# Fitting an antibody Fv to an FHA domain-containing protein

The site on this target, an FHA domain-containing protein from uncultured Acetatifactor sp., is mostly β-strand, with charged and polar side chains interspersed among nonpolar ones. An antibody has to cover this mixed surface while compensating for the water it strips from the polar groups.

Target sequence: MIGRKSGQGIPIQIEVYAGRCRNKTASLELHDRLTIGSAADCDIIFDDSEVAPLHSCIRVDGDQVYIEDLGSPQGTALNGMRIQGQNRLRSGETISIGPVEFGLRYARPERGIV

Starting Fv: VH: QVQLQESGGGLVQPRGSLKLSCAASGFTFSDYWMNWVRQAPGKGLEWVARITTKEFNYATYYADSVRDRFTISRDDSQSMLYLQMNNLKTEDTGIYYCVRLDNKNQLDYWGQGTTLTVSS VL: DIQLTQSPSSLAVSAGEKVTMNCKSSQNDLNGIEFEVDVAWYRQKPGQSPKLLIYWDDTRESGVPDRFTGSGSGTDFTLTISSVQAEDLAVYYCKQNFFPPTFGGGTKLEIK

Numbering is sequential along each chain. All structures and binding outcomes here are computed predictions, and none comes from an assay.

## Step 1

The mutations are heavy-chain D31->S and light-chain N97->Y. The aspartate grazes target G80 and M81, while the asparagine hydrogen-bonds to the backbone of target S91.

In predicted binding, the pair is about level with the starting design, which remains the current lead. The tyrosine only brushes target S91 and G92, but heavy-chain N105 gains a hydrogen bond to the target G92 backbone, perhaps offsetting the lost one.

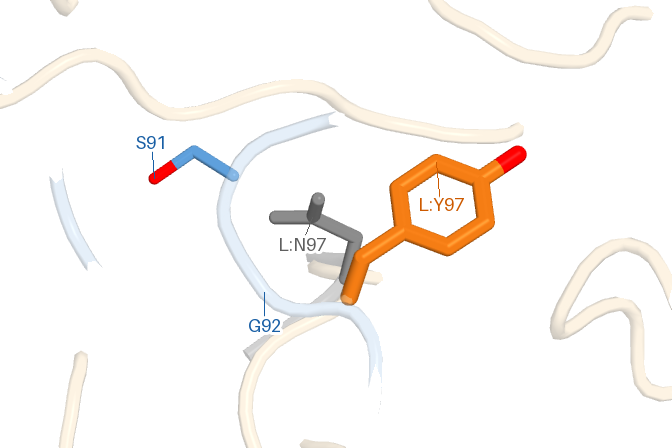
Light-chain N97->Y beside target S91 and G92, with the old side chain gray, the new one orange and target residues blue. These views use one predicted model apiece and draw its polar contacts as dashes; the text follows the consensus of the predictions, so the two can differ.

## Step 2

Light-chain E34->L replaces a glutamate skimming target A107, and light-chain F99->L replaces a ring resting on target Y17.

This variant is predicted to bind less favorably than the current lead and is dropped. Both leucines keep their predecessors' partners. Leucine may match the target tyrosine less well than a ring does, though the lost charge could also matter.

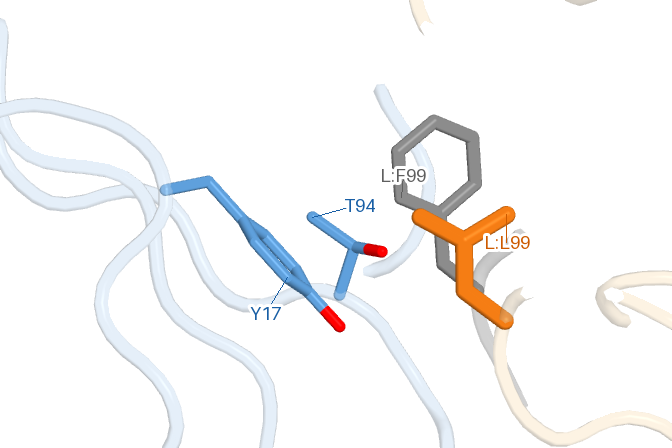
Light-chain F99->L with target Y17 and T94.

## Step 3

Heavy-chain D102->S accompanies light-chain W56->L. The aspartate just reaches target N79, and the tryptophan lies against target R90.

Should these be adopted, the target is expected to be held far more weakly, so the lead stands. No reliable bound arrangement emerges. Losing a broad aromatic face against arginine is a plausible cause, but it is not tested alone.

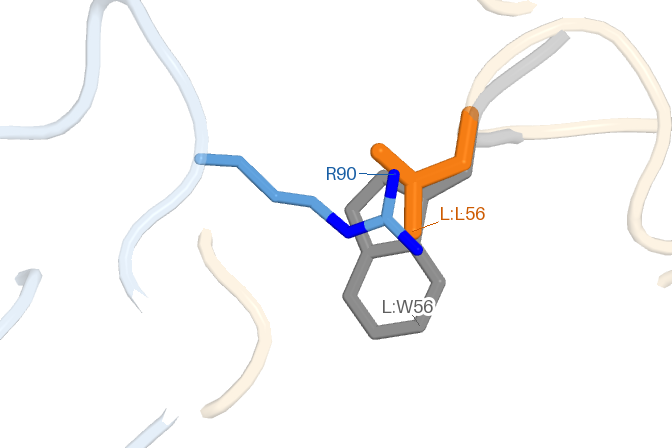
Light-chain W56->L near target R90, overlaid on the earlier pose.

## Step 4

Heavy-chain D102->F, at the edge of target N79, joins light-chain E36->P. The glutamate's backbone hydrogen-bonds to target S91 and Y106, and the residue packs against target R108, forming a salt bridge.

The pair greatly underperforms the current lead in prediction and is discarded. Its placement on the target is uncertain. Proline has neither a backbone NH nor a charge, so it probably disrupts those bonds, and the bulky phenylalanine may contribute.

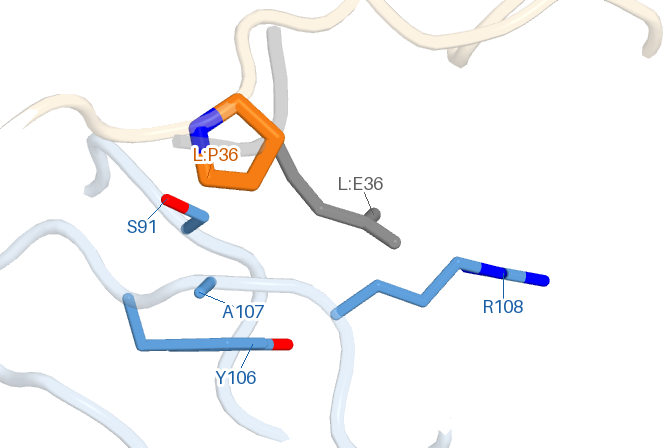
Light-chain E36->P with target S91, Y106, A107 and R108, overlaid on the earlier pose.

## Step 5

Light-chain D38->R reverses a charge grazing target R90, while light-chain F99->I replaces the ring on target Y17.

For predicted binding, this is a large step backward, and the lead is kept. The complex cannot be modelled with confidence. Repulsion between arginines and poorer packing on the tyrosine are both possible causes.

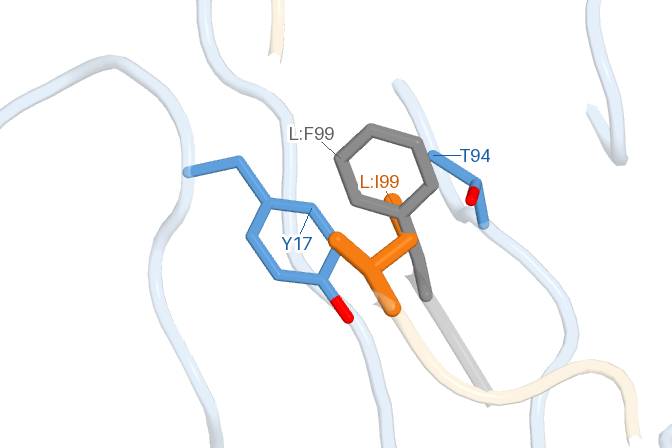
Light-chain F99->I with target Y17 and T94.

## Step 6

Heavy-chain D102->N neutralizes the aspartate near target N79. Light-chain F35->Y adds a hydroxyl to the ring nestled among target P11, I12, Q13, R105 and Y106.

The variant is predicted to bind more favorably and becomes the current lead. The tyrosine retains those neighbors and reaches target A107, while the asparagine still only skims target N79. Either fuller packing or removal of a charge at the rim could explain the gain.

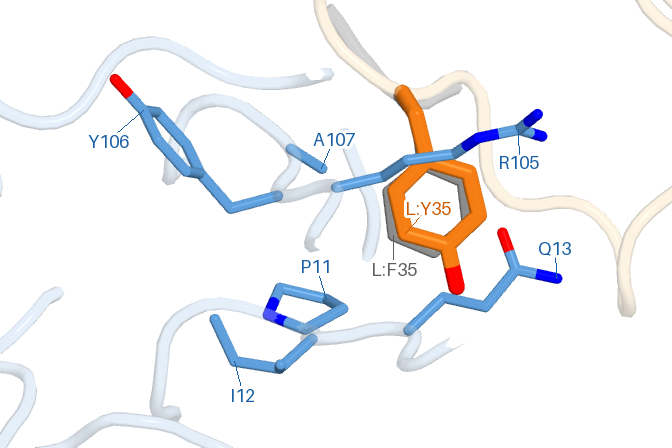
Light-chain F35->Y among target P11, I12, Q13, R105, Y106 and A107.

## Step 7

Heavy-chain F56->L and N57->Q alter neighbors in CDR-H2. The phenylalanine covers target A77, G80 and S96, and the asparagine brushes target P99.

With these mutations, the target is predicted to be held more weakly, so neither is kept. The leucine packs only against target S96 and the glutamine stays peripheral, although heavy-chain W33 gains packing on target N79. Small target residues probably leave a shallow patch that a flat ring covers better.

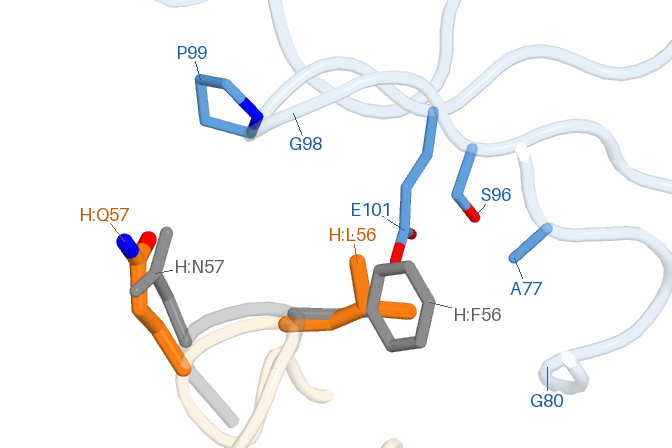
Heavy-chain F56->L and N57->Q with target A77, G80, S96, G98, P99 and E101.

## Step 8

Heavy-chain T52->E and light-chain N31->D each add an acid. The threonine lightly touches target E101, and the asparagine has no lasting target contact.

This pair outperforms the current lead in prediction and replaces it. The new glutamate sits near the like charge of target E101, the aspartate still has no steady partner, and heavy-chain W33 gains packing on target N79. These contacts do not readily explain the improvement, since neighboring acids normally repel.

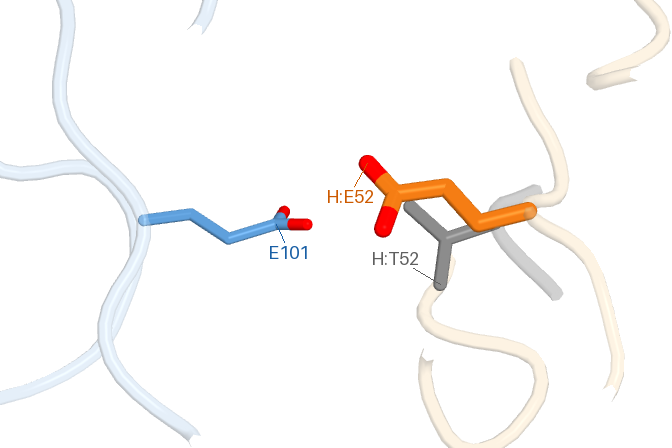
Heavy-chain T52->E beside target E101.

## Step 9

Heavy-chain F56->L now comes with light-chain Y35->R. The first ring covers target A77, G80 and S96, and the second lies against target P11, I12, Q13, R105 and Y106.

Computed binding falls far behind the current lead, which stays. The leucine makes only glancing contacts, the arginine packs against target R105 alone, and light-chain E36 loses its packing on target Y106. Uncovering both patches probably accounts for the loss.

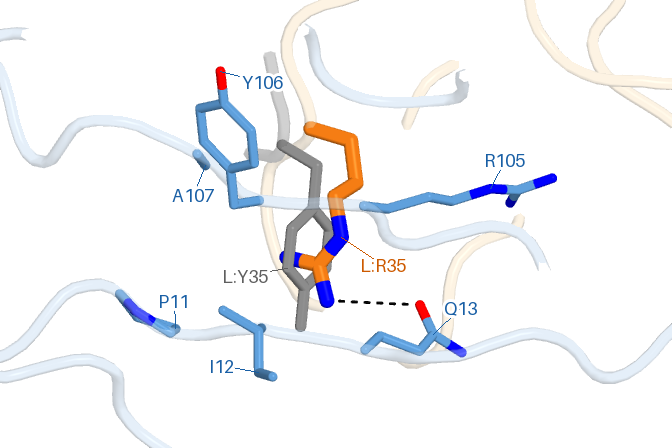
Light-chain Y35->R among target P11, I12, Q13, R105, Y106 and A107.

## Step 10

Heavy-chain F56->L, over target A77, G80 and S96, is paired with heavy-chain N102->L, on the fringe of target N79.

The variant is computed to bind far less favorably than the current lead and is set aside. There is no dependable pose to inspect. Removing a polar group from CDR-H3 may compound the loss of the ring.

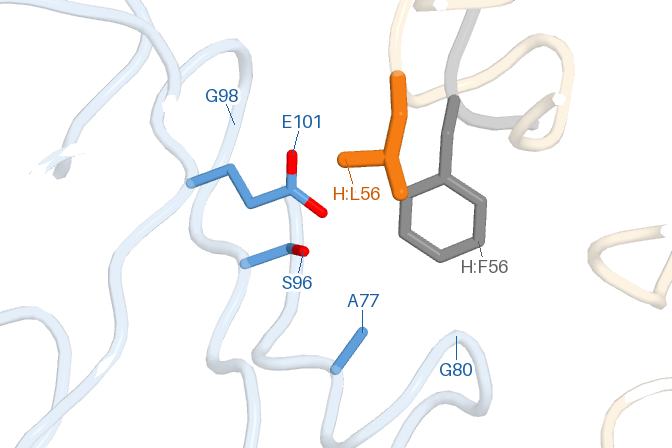
Heavy-chain F56->L with target A77, G80, S96, G98 and E101.

## Step 11

Light-chain Q27->W enlarges a residue grazing target R105. Light-chain F98->Y modifies a ring set against target S91, G92 and R105.

If both are adopted, the target is expected to be held about equally tightly, so the lead is unchanged. The tyrosine keeps the same partners, the tryptophan settles on target R105, and heavy-chain R50 gains a hydrogen bond to target T94. Extra contacts need not improve a prediction.

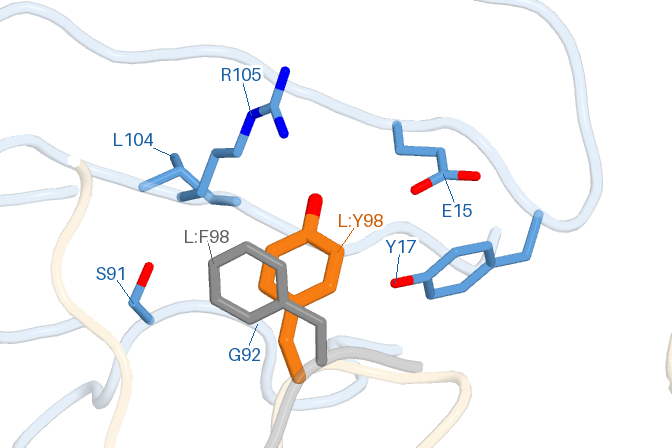
Light-chain F98->Y with target E15, Y17, S91, G92, L104 and R105.

## Step 12

Heavy-chain F56->T shortens the side chain over target A77, G80 and S96. Heavy-chain N105->H changes a CDR-H3 residue resting on target N79.

The set falls far short of the current lead in prediction and is dropped. No trustworthy binding geometry appears. Threonine is probably too small for the patch, and histidine may add a mismatch of its own.

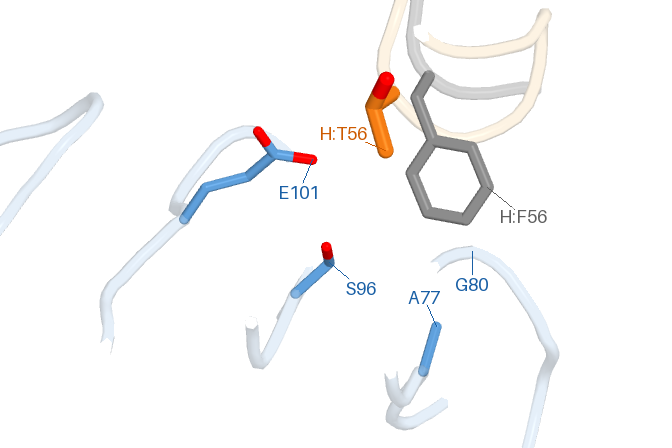
Heavy-chain F56->T with target A77, G80, S96 and E101, overlaid on the earlier pose.

## Step 13

Heavy-chain L101->Q and K104->N put neutral amides into CDR-H3. The leucine has no persistent target contact, and the lysine skims target N79 and E93.

In predicted binding, this is an improvement, and the variant becomes the current lead. The glutamine finds no steady partner, the asparagine only brushes target N79, and heavy-chain N103 loses its backbone hydrogen bond to that residue. The contacts leave the gain unexplained.

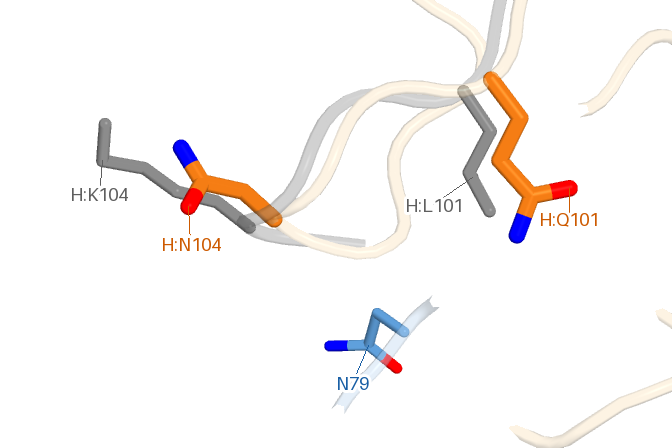
Heavy-chain L101->Q and K104->N with target N79.

## Step 14

Heavy-chain W33->F shrinks the ring on target N79, G80 and T94. Light-chain E36->L replaces the residue that hydrogen-bonds to target S91, Y106 and R108 and forms a salt bridge with the last.

The modelled variant binds far less favorably than the current lead and is rejected. The pose shifts, the phenylalanine has no stable contact, and the leucine merely grazes target S91. Weakening an anchor on each chain probably lets the Fv slip.

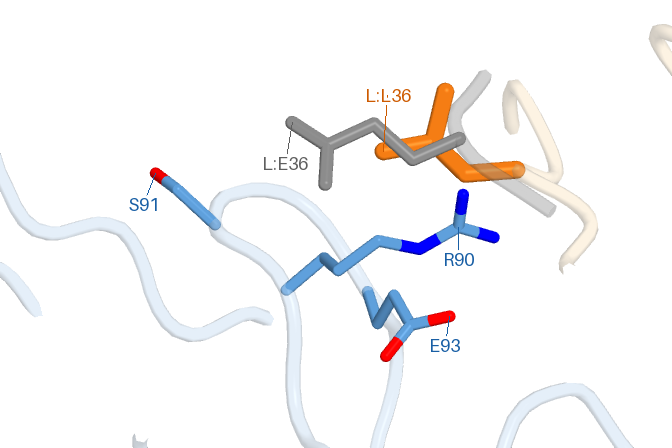
Light-chain E36->L with target R90, S91 and E93, the earlier binder overlaid on the new pose.

## Step 15

Light-chain Y35->V replaces the ring among target P11, I12, Q13, R105 and Y106. Light-chain F99->L changes a residue that meets target Y17 through packing and a backbone hydrogen bond.

Adopting them is predicted to loosen the hold on the target greatly, so the lead stands. The valine packs only against target R105, and the leucine keeps its packing but loses the hydrogen bond. Light-chain E36 also loses its backbone pairing and packing with target Y106, suggesting that the neighboring ring helps seat CDR-L1.

New contacts do not compensate: heavy-chain N103 bonds to the target N79 backbone, light-chain E36 meets target A107, and light-chain D38 forms a salt bridge with target R108.

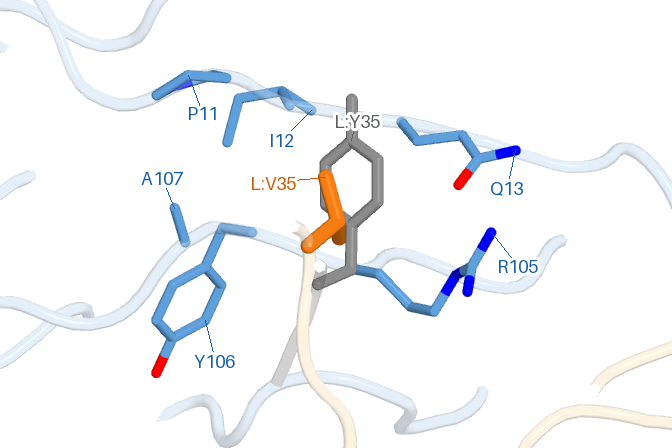
Light-chain Y35->V among target P11, I12, Q13, R105, Y106 and A107.

## The resulting design

The best design is the lead from step 13, carrying heavy-chain T52->E, L101->Q, D102->N and K104->N with light-chain N31->D and F35->Y. It is predicted to bind far better than the start, with a confidently modelled interface.

Final Fv: VH: QVQLQESGGGLVQPRGSLKLSCAASGFTFSDYWMNWVRQAPGKGLEWVARIETKEFNYATYYADSVRDRFTISRDDSQSMLYLQMNNLKTEDTGIYYCVRQNNNNQLDYWGQGTTLTVSS VL: DIQLTQSPSSLAVSAGEKVTMNCKSSQNDLDGIEYEVDVAWYRQKPGQSPKLLIYWDDTRESGVPDRFTGSGSGTDFTLTISSVQAEDLAVYYCKQNFFPPTFGGGTKLEIK

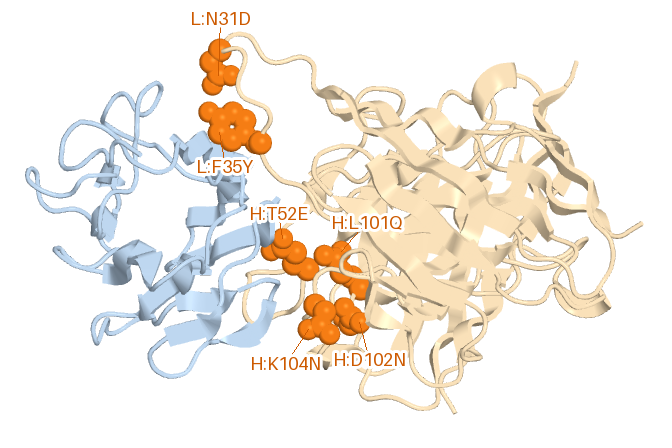
The whole final complex, with the target pale blue, the binder pale orange and side chains that differ from the start as orange spheres.

## What this target wants

Because mutations come in pairs, preferences at single positions are inferences. The predictions favor aromatic side chains across the site: light-chain Y35 against target P11 to Q13, R105 and Y106, heavy-chain F56 over target A77, G80 and S96, and heavy-chain W33 on target N79, G80 and T94. Light-chain W56, F98 and F99 likewise cover target R90, R105 and Y17, respectively, and tyrosine appears tolerated at light-chain 98.

The favored designs also keep light-chain E36, which pairs its backbone with target Y106 and its charge with target R108. Heavy-chain E55 and Y61 contact target R82 and Y17, respectively, but are untested. Neutral amides appear to suit heavy-chain 101, 102 and 104, and acids at heavy-chain 52 and light-chain 31 help together for unclear reasons.

The predictions argue against shrinking the interface rings or trading them for nonaromatic side chains, and against proline or leucine at light-chain 36.